Client: The target is a quercetin dioxygenase-like cupin family protein from Granulicella arctica.

Target sequence: MTVTFLQSRHETNGCLDAFEVTLPPHVGSLVPRFHRDYEETVLGIDGITTWTVEGRQIQVCPGEQLVIPPGALHAFINLHEQAARVLCIHTPGIIGPEYFDELALVMEADGPTDYAAVGAVMARYGIIPATF

Starting minibinder: MTRLEELKAELDATLNEYAERAREARKKGLYALEDGKNGGPTKEEVKEIIRLMLEIEEEEKKQ

A model of the two together, with the target as the first chain:
Amino acid sequence: MTVTFLQSRHETNGCLDAFEVTLPPHVGSLVPRFHRDYEETVLGIDGITTWTVEGRQIQVCPGEQLVIPPGALHAFINLHEQAARVLCIHTPGIIGPEYFDELALVMEADGPTDYAAVGAVMARYGIIPATF
Amino acid sequence: MTRLEELKAELDATLNEYAERAREARKKGLYALEDGKNGGPTKEEVKEIIRLMLEIEEEEKKQ
């Protein structure tokens, strides 16, 4: 999974984060989550992503959008054999590139994945996992 | 300004207009909906954002 920021809370004085996510085949969210303090708008750029939002399954095709309000439990996956691309826009900009940098450090540490540390990083940025 | 700089500025302006509209709706306790209601992006904004992203990508390949 690759994340590329177009704009962040730093350039926008906290107004938004906008970042592109590239999902390889069969890659998705680690666990279902909700966002405590921000809305996420997902725009389909290329390929198809499959989302579950509050128990409903929704596909996001190129040119389509999905709005995930704060508090809505959601997960995503690329069920197809081609990489998919989406733009994620957060309003306001809470997580910034720092979230992904911290998460990468925890995920790249030696040994088994430390899911408590993953959950702690997520919670610091208002991303609340449903379970581990 | 280079073409790349112009494209990025246009994308930034579009994103900022959307973000400001969304912020105002959220102050009123309104959640975004598709098609530009309650501070969500309009269909025209979505098309423009996607077009600009793709044009920026092509322009960067020339760098």
């Amino acid at each position: 999974m690759t994340v590329t920021f177009l704009q962040s809370r730093h350039e926008t004085n906290g107004c938004l984060d906008a970042f592109e996510v590239t999902l390889p085949p069969h890659v998705g969210s680690l666990v279902p989550r909700f966002h405590r303090d921000y809305e996420e708008t997902v725009l389909g750029i290329d390929g198809i992503t499959t989302w579950t939002v509050e128990g409903r399954q929704i596909q996001v095709c190129p040119g389509e959008q999905l709005v995930i309000p704060p508090g809505a439990l959601h997960a995503f996956i690329n069920l197809h054999e081609q990489a998919a691309r989406v733009l994620c826009i957060h309003t306001p900009g809470i997580i910034g590139p720092e979230y992904f940098d911290e998460l990468a450090l925890v995920m790249e540490a030696d040994g088994p994945t430390d899911y408590a540390a993953v959950g702690a990083v997520m919670a610091r940025y208002g991303i609340i996992p449903a379970t581990f | 300004m280079t073409r790349l700089e112009e494209l990025k500025a246009e994308l930034d302006a579009t994103l900022n207009e959307y973000a400001e509209r969304a912020r105002e709706a959220r102050k009123k306790g309104l959640y975004a909906l598709e098609d530009g209601k309650n501070g969500g992006p309009t269909k025209e904004e979505v098309k423009e954002i996607i077009r600009l992203m793709l044009e920026i990508e092509e322009e960067e390949k020339k760098q």

Consultant: All the structures and binding outcomes here come from computation, not from measurement.

Client: What happens with p.Leu11Ile and p.Pro41Arg together in the binder?

Consultant: The mutant ranks worse than the parent, the starting design. In the parent, Leu11 in the first helix only grazes target Leu6, while Pro41 in the loop rests against target Thr41. The mutant has no reliable placement, and neither change can be singled out.

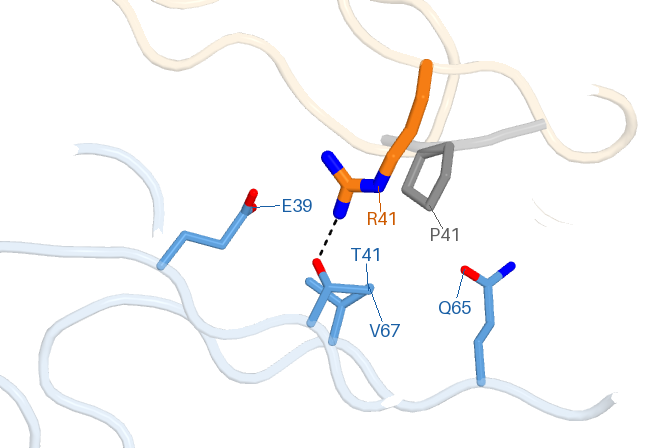
Binder p.Pro41Arg near target Glu39, Thr41, Gln65 and Val67, with the old side chain gray, the new one orange and target residues blue. Throughout, dashed lines are the polar contacts of just the one model drawn; the discussion ignores those that don't recur across predictions.

Client: And p.Ile49Asn, in the second helix?

Consultant: It is a much poorer predicted binder. Ile49 lies against target Leu43, and a polar amide probably cannot replace that hydrophobic contact. No dependable bound structure emerges.

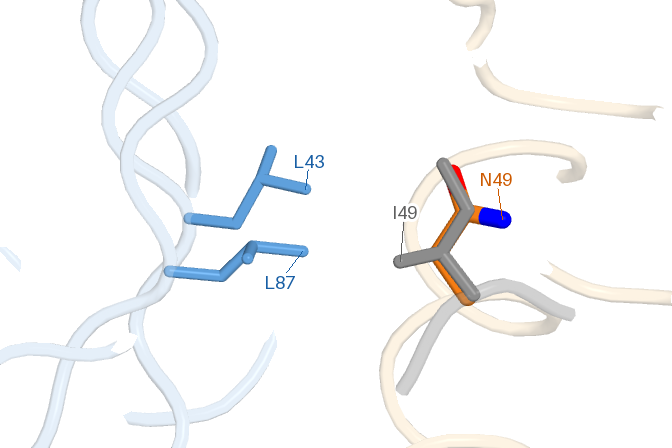
Binder p.Ile49Asn beside target Leu43 and Leu87.

Client: What about p.Asn16His, in the first helix?

Consultant: It ranks about level with the parent, which stays. Asn16 brushes target Thr12 and Leu16, and histidine brushes only the leucine. Binder Glu34 and Val46 pick up contacts with target Val67 and Gln65 respectively, to no clear benefit.

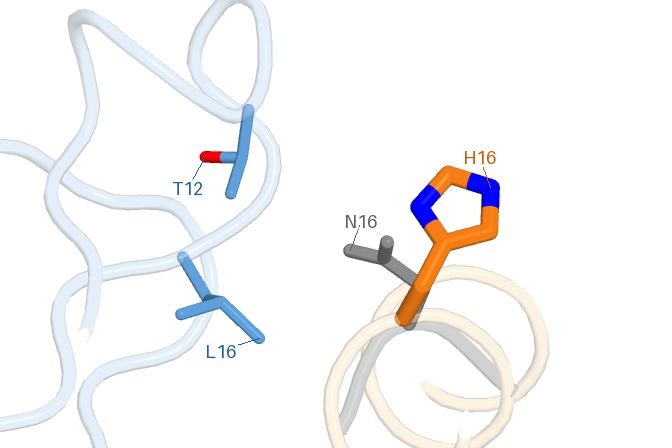
Binder p.Asn16His with target Thr12 and Leu16.

Client: How does p.Glu57Ile fare?

Consultant: The modelled interface deteriorates sharply. Glu57, in the second helix, forms a salt bridge with target Arg85. Isoleucine has no charge to offer, which may be why the mutant's position becomes uncertain.

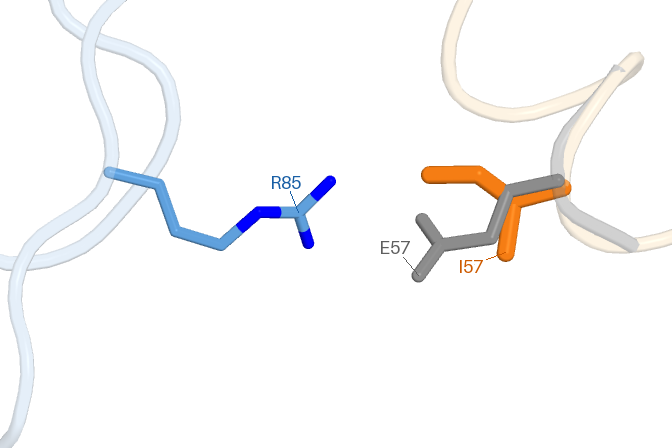
Binder p.Glu57Ile, overlaid on the parent's pose, near target Arg85.

Client: Suppose we combine p.Leu15Tyr and p.Glu34Arg?

Consultant: That mutant badly underperforms in silico, with no trustworthy pose. The parent's Leu15, in the first helix, touches target Gln7, and its loop residue Glu34 touches target Gln65. Added bulk or the reversed charge could be responsible.

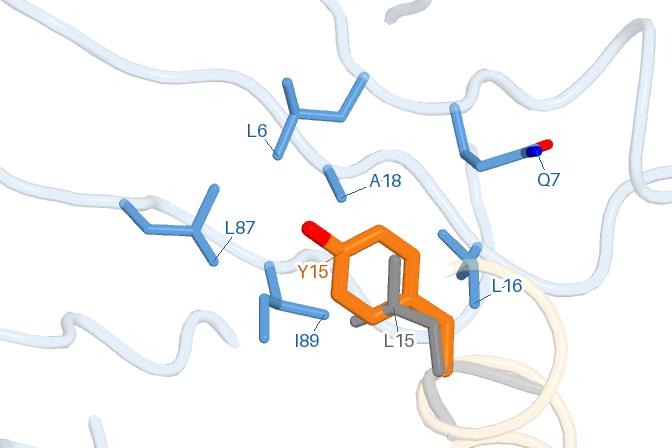
Binder p.Leu15Tyr, overlaid on the parent's pose, among target Gln7, Leu16, Ala18 and Ile89.

Client: And p.Glu34Gln with p.Ile50Met?

Consultant: The pair ranks worse. Glu34 loses its charge beside target Gln65, and Ile50, which nestles against target Ile45 and Gly63 from the second helix, becomes longer and more flexible. The binder's placement is too uncertain to read new contacts.

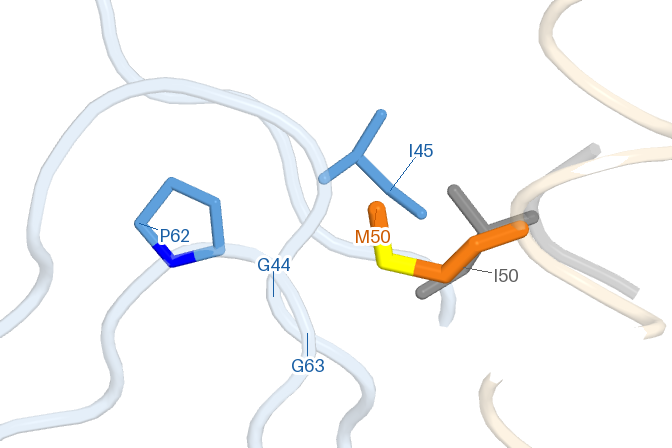
Binder p.Ile50Met near target Gly44, Ile45, Pro62 and Gly63.

Client: What do p.Tyr18Trp and p.Arg26Tyr do?

Consultant: They make a far poorer predicted binder, with no settled pose. In the parent's first helix, Tyr18 hydrogen-bonds to target Thr41 and leans on target Ile89 and Thr91, while Arg26 forms a salt bridge with target Glu39. The larger ring may not fit, and the charge pair is gone, but their shares are unknown.

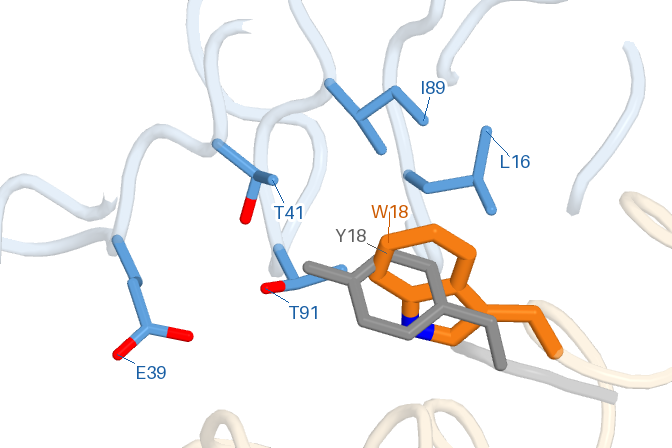
Binder p.Tyr18Trp among target Glu39, Thr41, Ile89 and Thr91.

Client: How about p.Glu34Met plus p.Ile56Val?

Consultant: This mutant ranks far worse and cannot be placed reliably. Glu34 meets target Gln65, whereas Ile56, in the second helix, has no lasting contact with the target. Those contacts don't explain so large a drop.

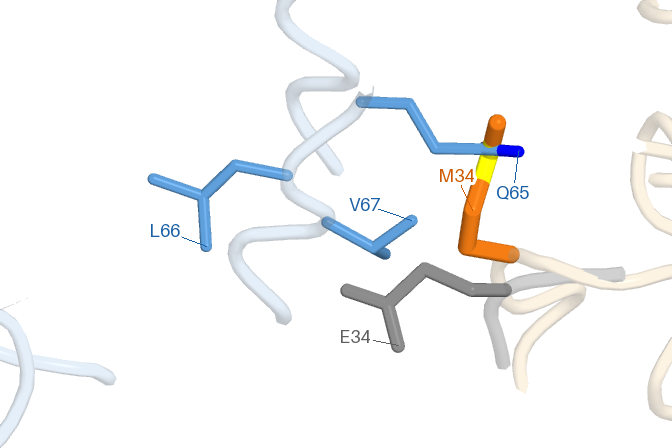
Binder p.Glu34Met, overlaid on the parent's pose, by target Gln65, Leu66 and Val67.

Client: What is the result of p.Tyr18Asp?

Consultant: The modelled interface deteriorates severely, leaving no credible pose. Aspartate removes the ring that covers target Ile89 and Thr91. It would also put a negative charge on a partly hydrophobic surface near target Glu39, probably a poor match.

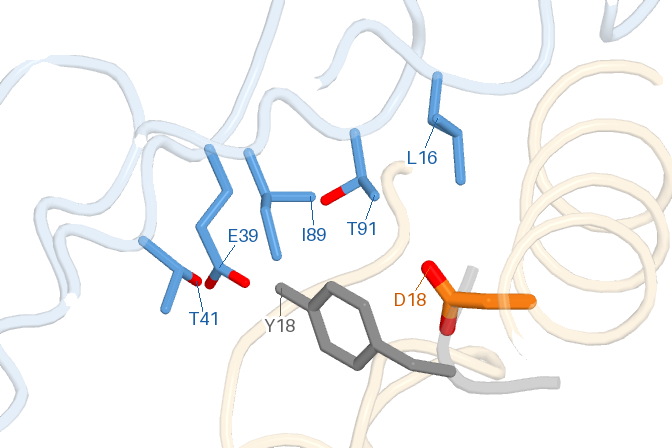
Binder p.Tyr18Asp with target Glu39, Thr41, Ile89 and Thr91.

Client: And p.Glu34Gln by itself?

Consultant: It performs much like the parent in silico, so the parent stays. Where glutamate touches target Gln65, glutamine hydrogen-bonds to that residue's backbone and reaches target Leu66 and Val67. The charge seems dispensable, which points to p.Ile50Met as the likelier problem in their earlier pairing.

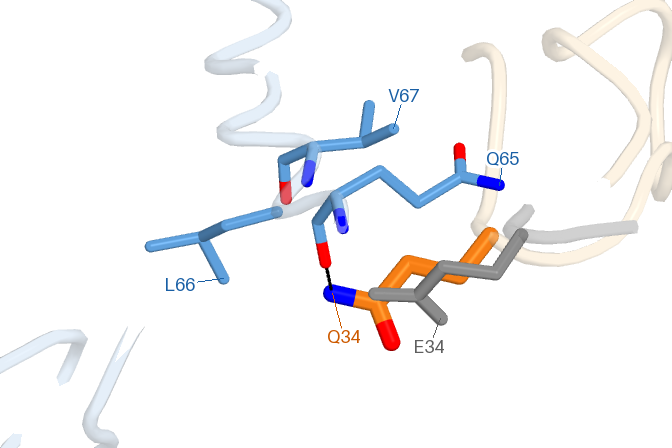
Binder p.Glu34Gln alongside target Gln65, Leu66 and Val67.

Client: What about p.Ala19Lys?

Consultant: It ranks much worse, without a convincing bound arrangement. Ala19, in the first helix, sits against target loop residues Cys15 and Leu16. A long, charged side chain likely fits poorly into that close, nonpolar contact.

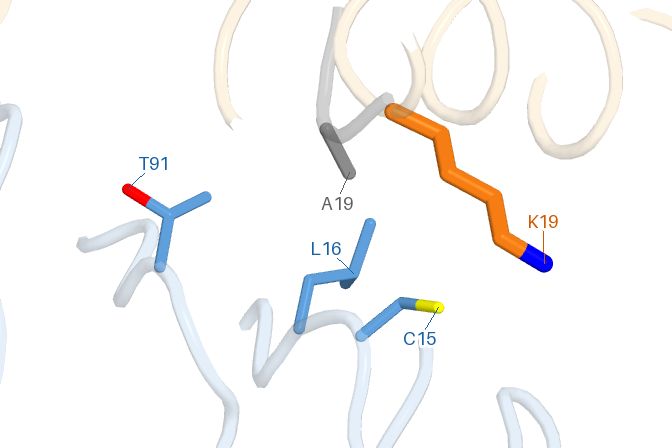
Binder p.Ala19Lys, overlaid on the parent's pose, near target Cys15, Leu16 and Thr91.

Client: And p.Leu15Pro together with p.Tyr31Asp?

Consultant: The mutant underperforms heavily in silico, and its pose is unresolved. Proline could disrupt the helix where Leu15 meets target Gln7, while aspartate removes the loop's Tyr31 ring from target Pro70. Either might account for the loss.

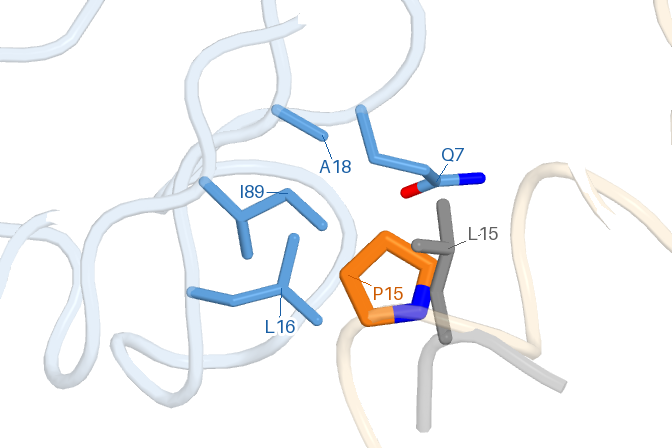
Binder p.Leu15Pro, overlaid on the parent's pose, with target Gln7, Leu16, Ala18 and Ile89.

Client: How does p.Tyr18Phe compare?

Consultant: It is a far better predicted binder and becomes the parent. The hydrogen bond to target Thr41 goes, but the ring lies against target Thr41, Ile89 and Thr91. Binder Leu15 also reaches target Ile89, and binder Glu34 gains contact with target Leu66 and a hydrogen bond to the backbone of target Val67. The site seems to want the ring, with the hydroxyl perhaps costing more to bury than its bond repays.

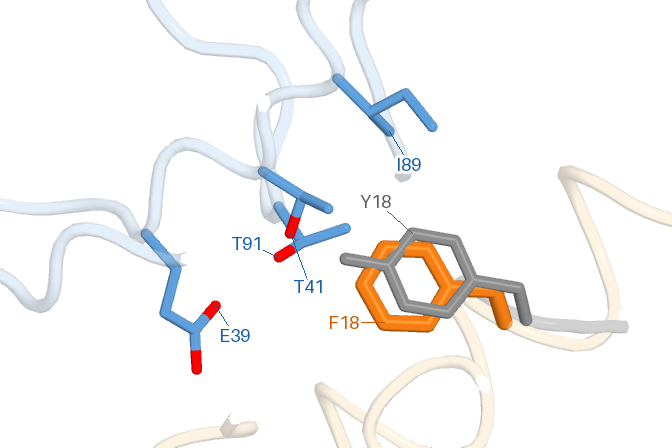
Binder p.Tyr18Phe among target Glu39, Thr41, Ile89 and Thr91.

Client: On that parent, what do p.Glu34Met and p.Pro41Leu do?

Consultant: The modelled interface improves, and both changes are carried forward. Met34 keeps glutamate's contacts with target Gln65 and Val67, though not the hydrogen bond or the contact with target Leu66. Leu41 touches target Leu43 where proline touched target Thr41, and retains a backbone hydrogen bond to target Gln65. Binder Phe18 lets go of target Thr41, and binder Tyr31 of target Pro69. Better hydrophobic packing may outweigh those losses, but neither change can be credited alone, and Met34 also appears in the poorly ranked mutant with p.Ile56Val.

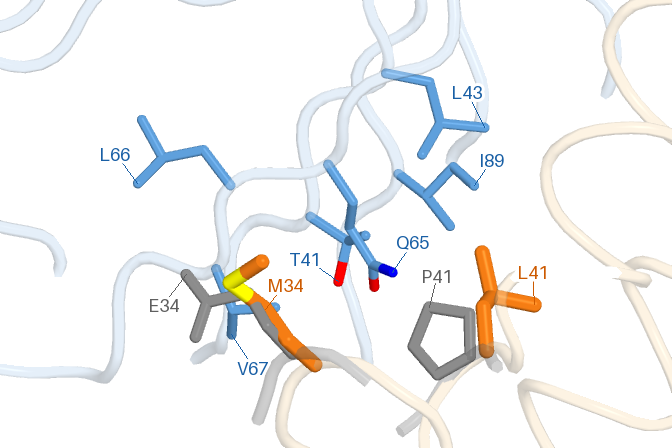
Binder p.Glu34Met and p.Pro41Leu with target Thr41, Leu43, Gln65 and Val67.

Client: What happens with p.Arg26Thr?

Consultant: It ranks far worse than the new parent. Arg26 makes a salt bridge with target Glu39 and a hydrogen bond to the backbone of target Thr91, whereas threonine makes no stable contact. Other contacts shift, with binder Phe18 trading target Thr91 for Thr41. Arginine's reach and charge apparently anchor this end of the helix.

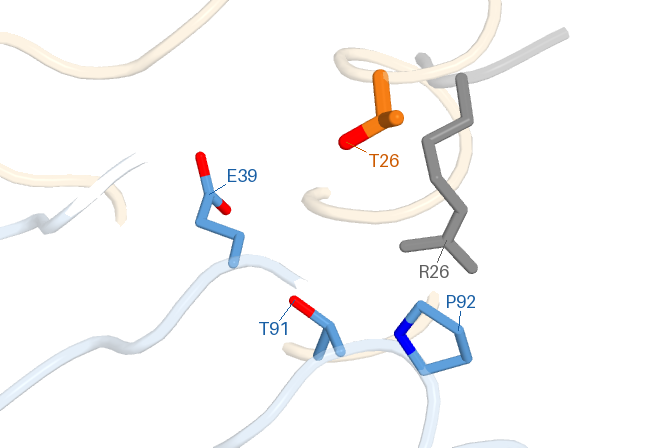
Binder p.Arg26Thr near target Glu39, Thr91 and Pro92.

Client: And p.Asn16His with p.Glu55Leu?

Consultant: The modelled interface is about as good as before, so neither change is kept. Like asparagine, His16 only skims target Leu16. Position 55, in the second helix, has no regular target contact with either side chain.

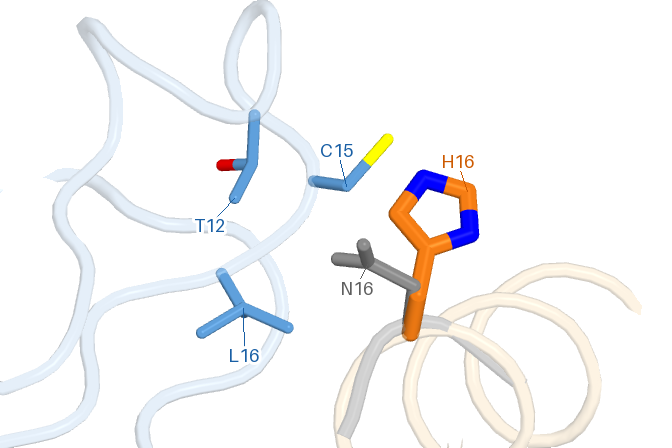
Binder p.Asn16His by target Thr12, Cys15 and Leu16.

Client: What about p.Asn16His alone on this parent?

Consultant: It ranks about the same, and the parent stays. Histidine swaps a faint contact with target Thr12 for one with target Cys15, and binder Tyr31 regains target Pro69. Position 16 seems too peripheral for this change to matter.

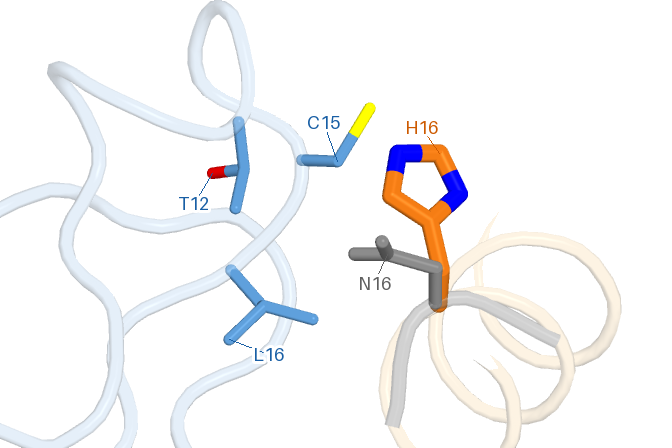
Binder p.Asn16His next to target Thr12, Cys15 and Leu16.

Client: Which design is best overall?

Consultant: The one carrying p.Tyr18Phe, p.Glu34Met and p.Pro41Leu. It ranks far better than the start, and its interface is predicted with confidence.

Final sequence: MTRLEELKAELDATLNEFAERAREARKKGLYALMDGKNGGLTKEEVKEIIRLMLEIEEEEKKQ

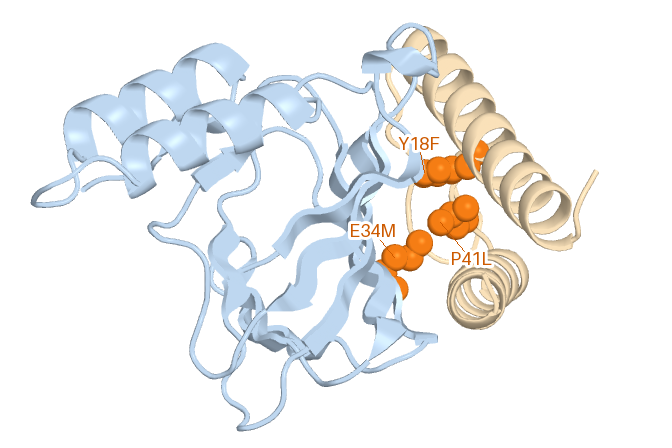
The final complex, with the target pale blue, the binder pale orange and side chains that differ from the start as orange spheres.

Client: So what does this target want from a binder?

Consultant: The predictions favor a hydrophobic center with charge pairs at its edges. In the binder, that means phenylalanine at 18 over target Ile89 and Thr91, a small Ala19 against target Cys15, and a nonpolar Ile49 against target Leu43. Binder Arg26 pairs with target Glu39, and binder Glu57 with target Arg85. In the loop, Met34 and Leu41 are favored as a pair, beside target Gln65, Val67 and Leu43.

The binder's Leu15, Tyr31 and Ile50 look worth keeping, though they are changed only in combinations. Its Asp12, hydrogen-bonded to target Gln7, and Met53, against target Leu6, Glu20, Ile45 and Leu87, contribute modelled contacts but remain untested. Histidine at binder position 16 makes little difference. The predictions argue against putting charged or polar side chains into the hydrophobic contacts, lengthening Ala19, or giving up either salt bridge.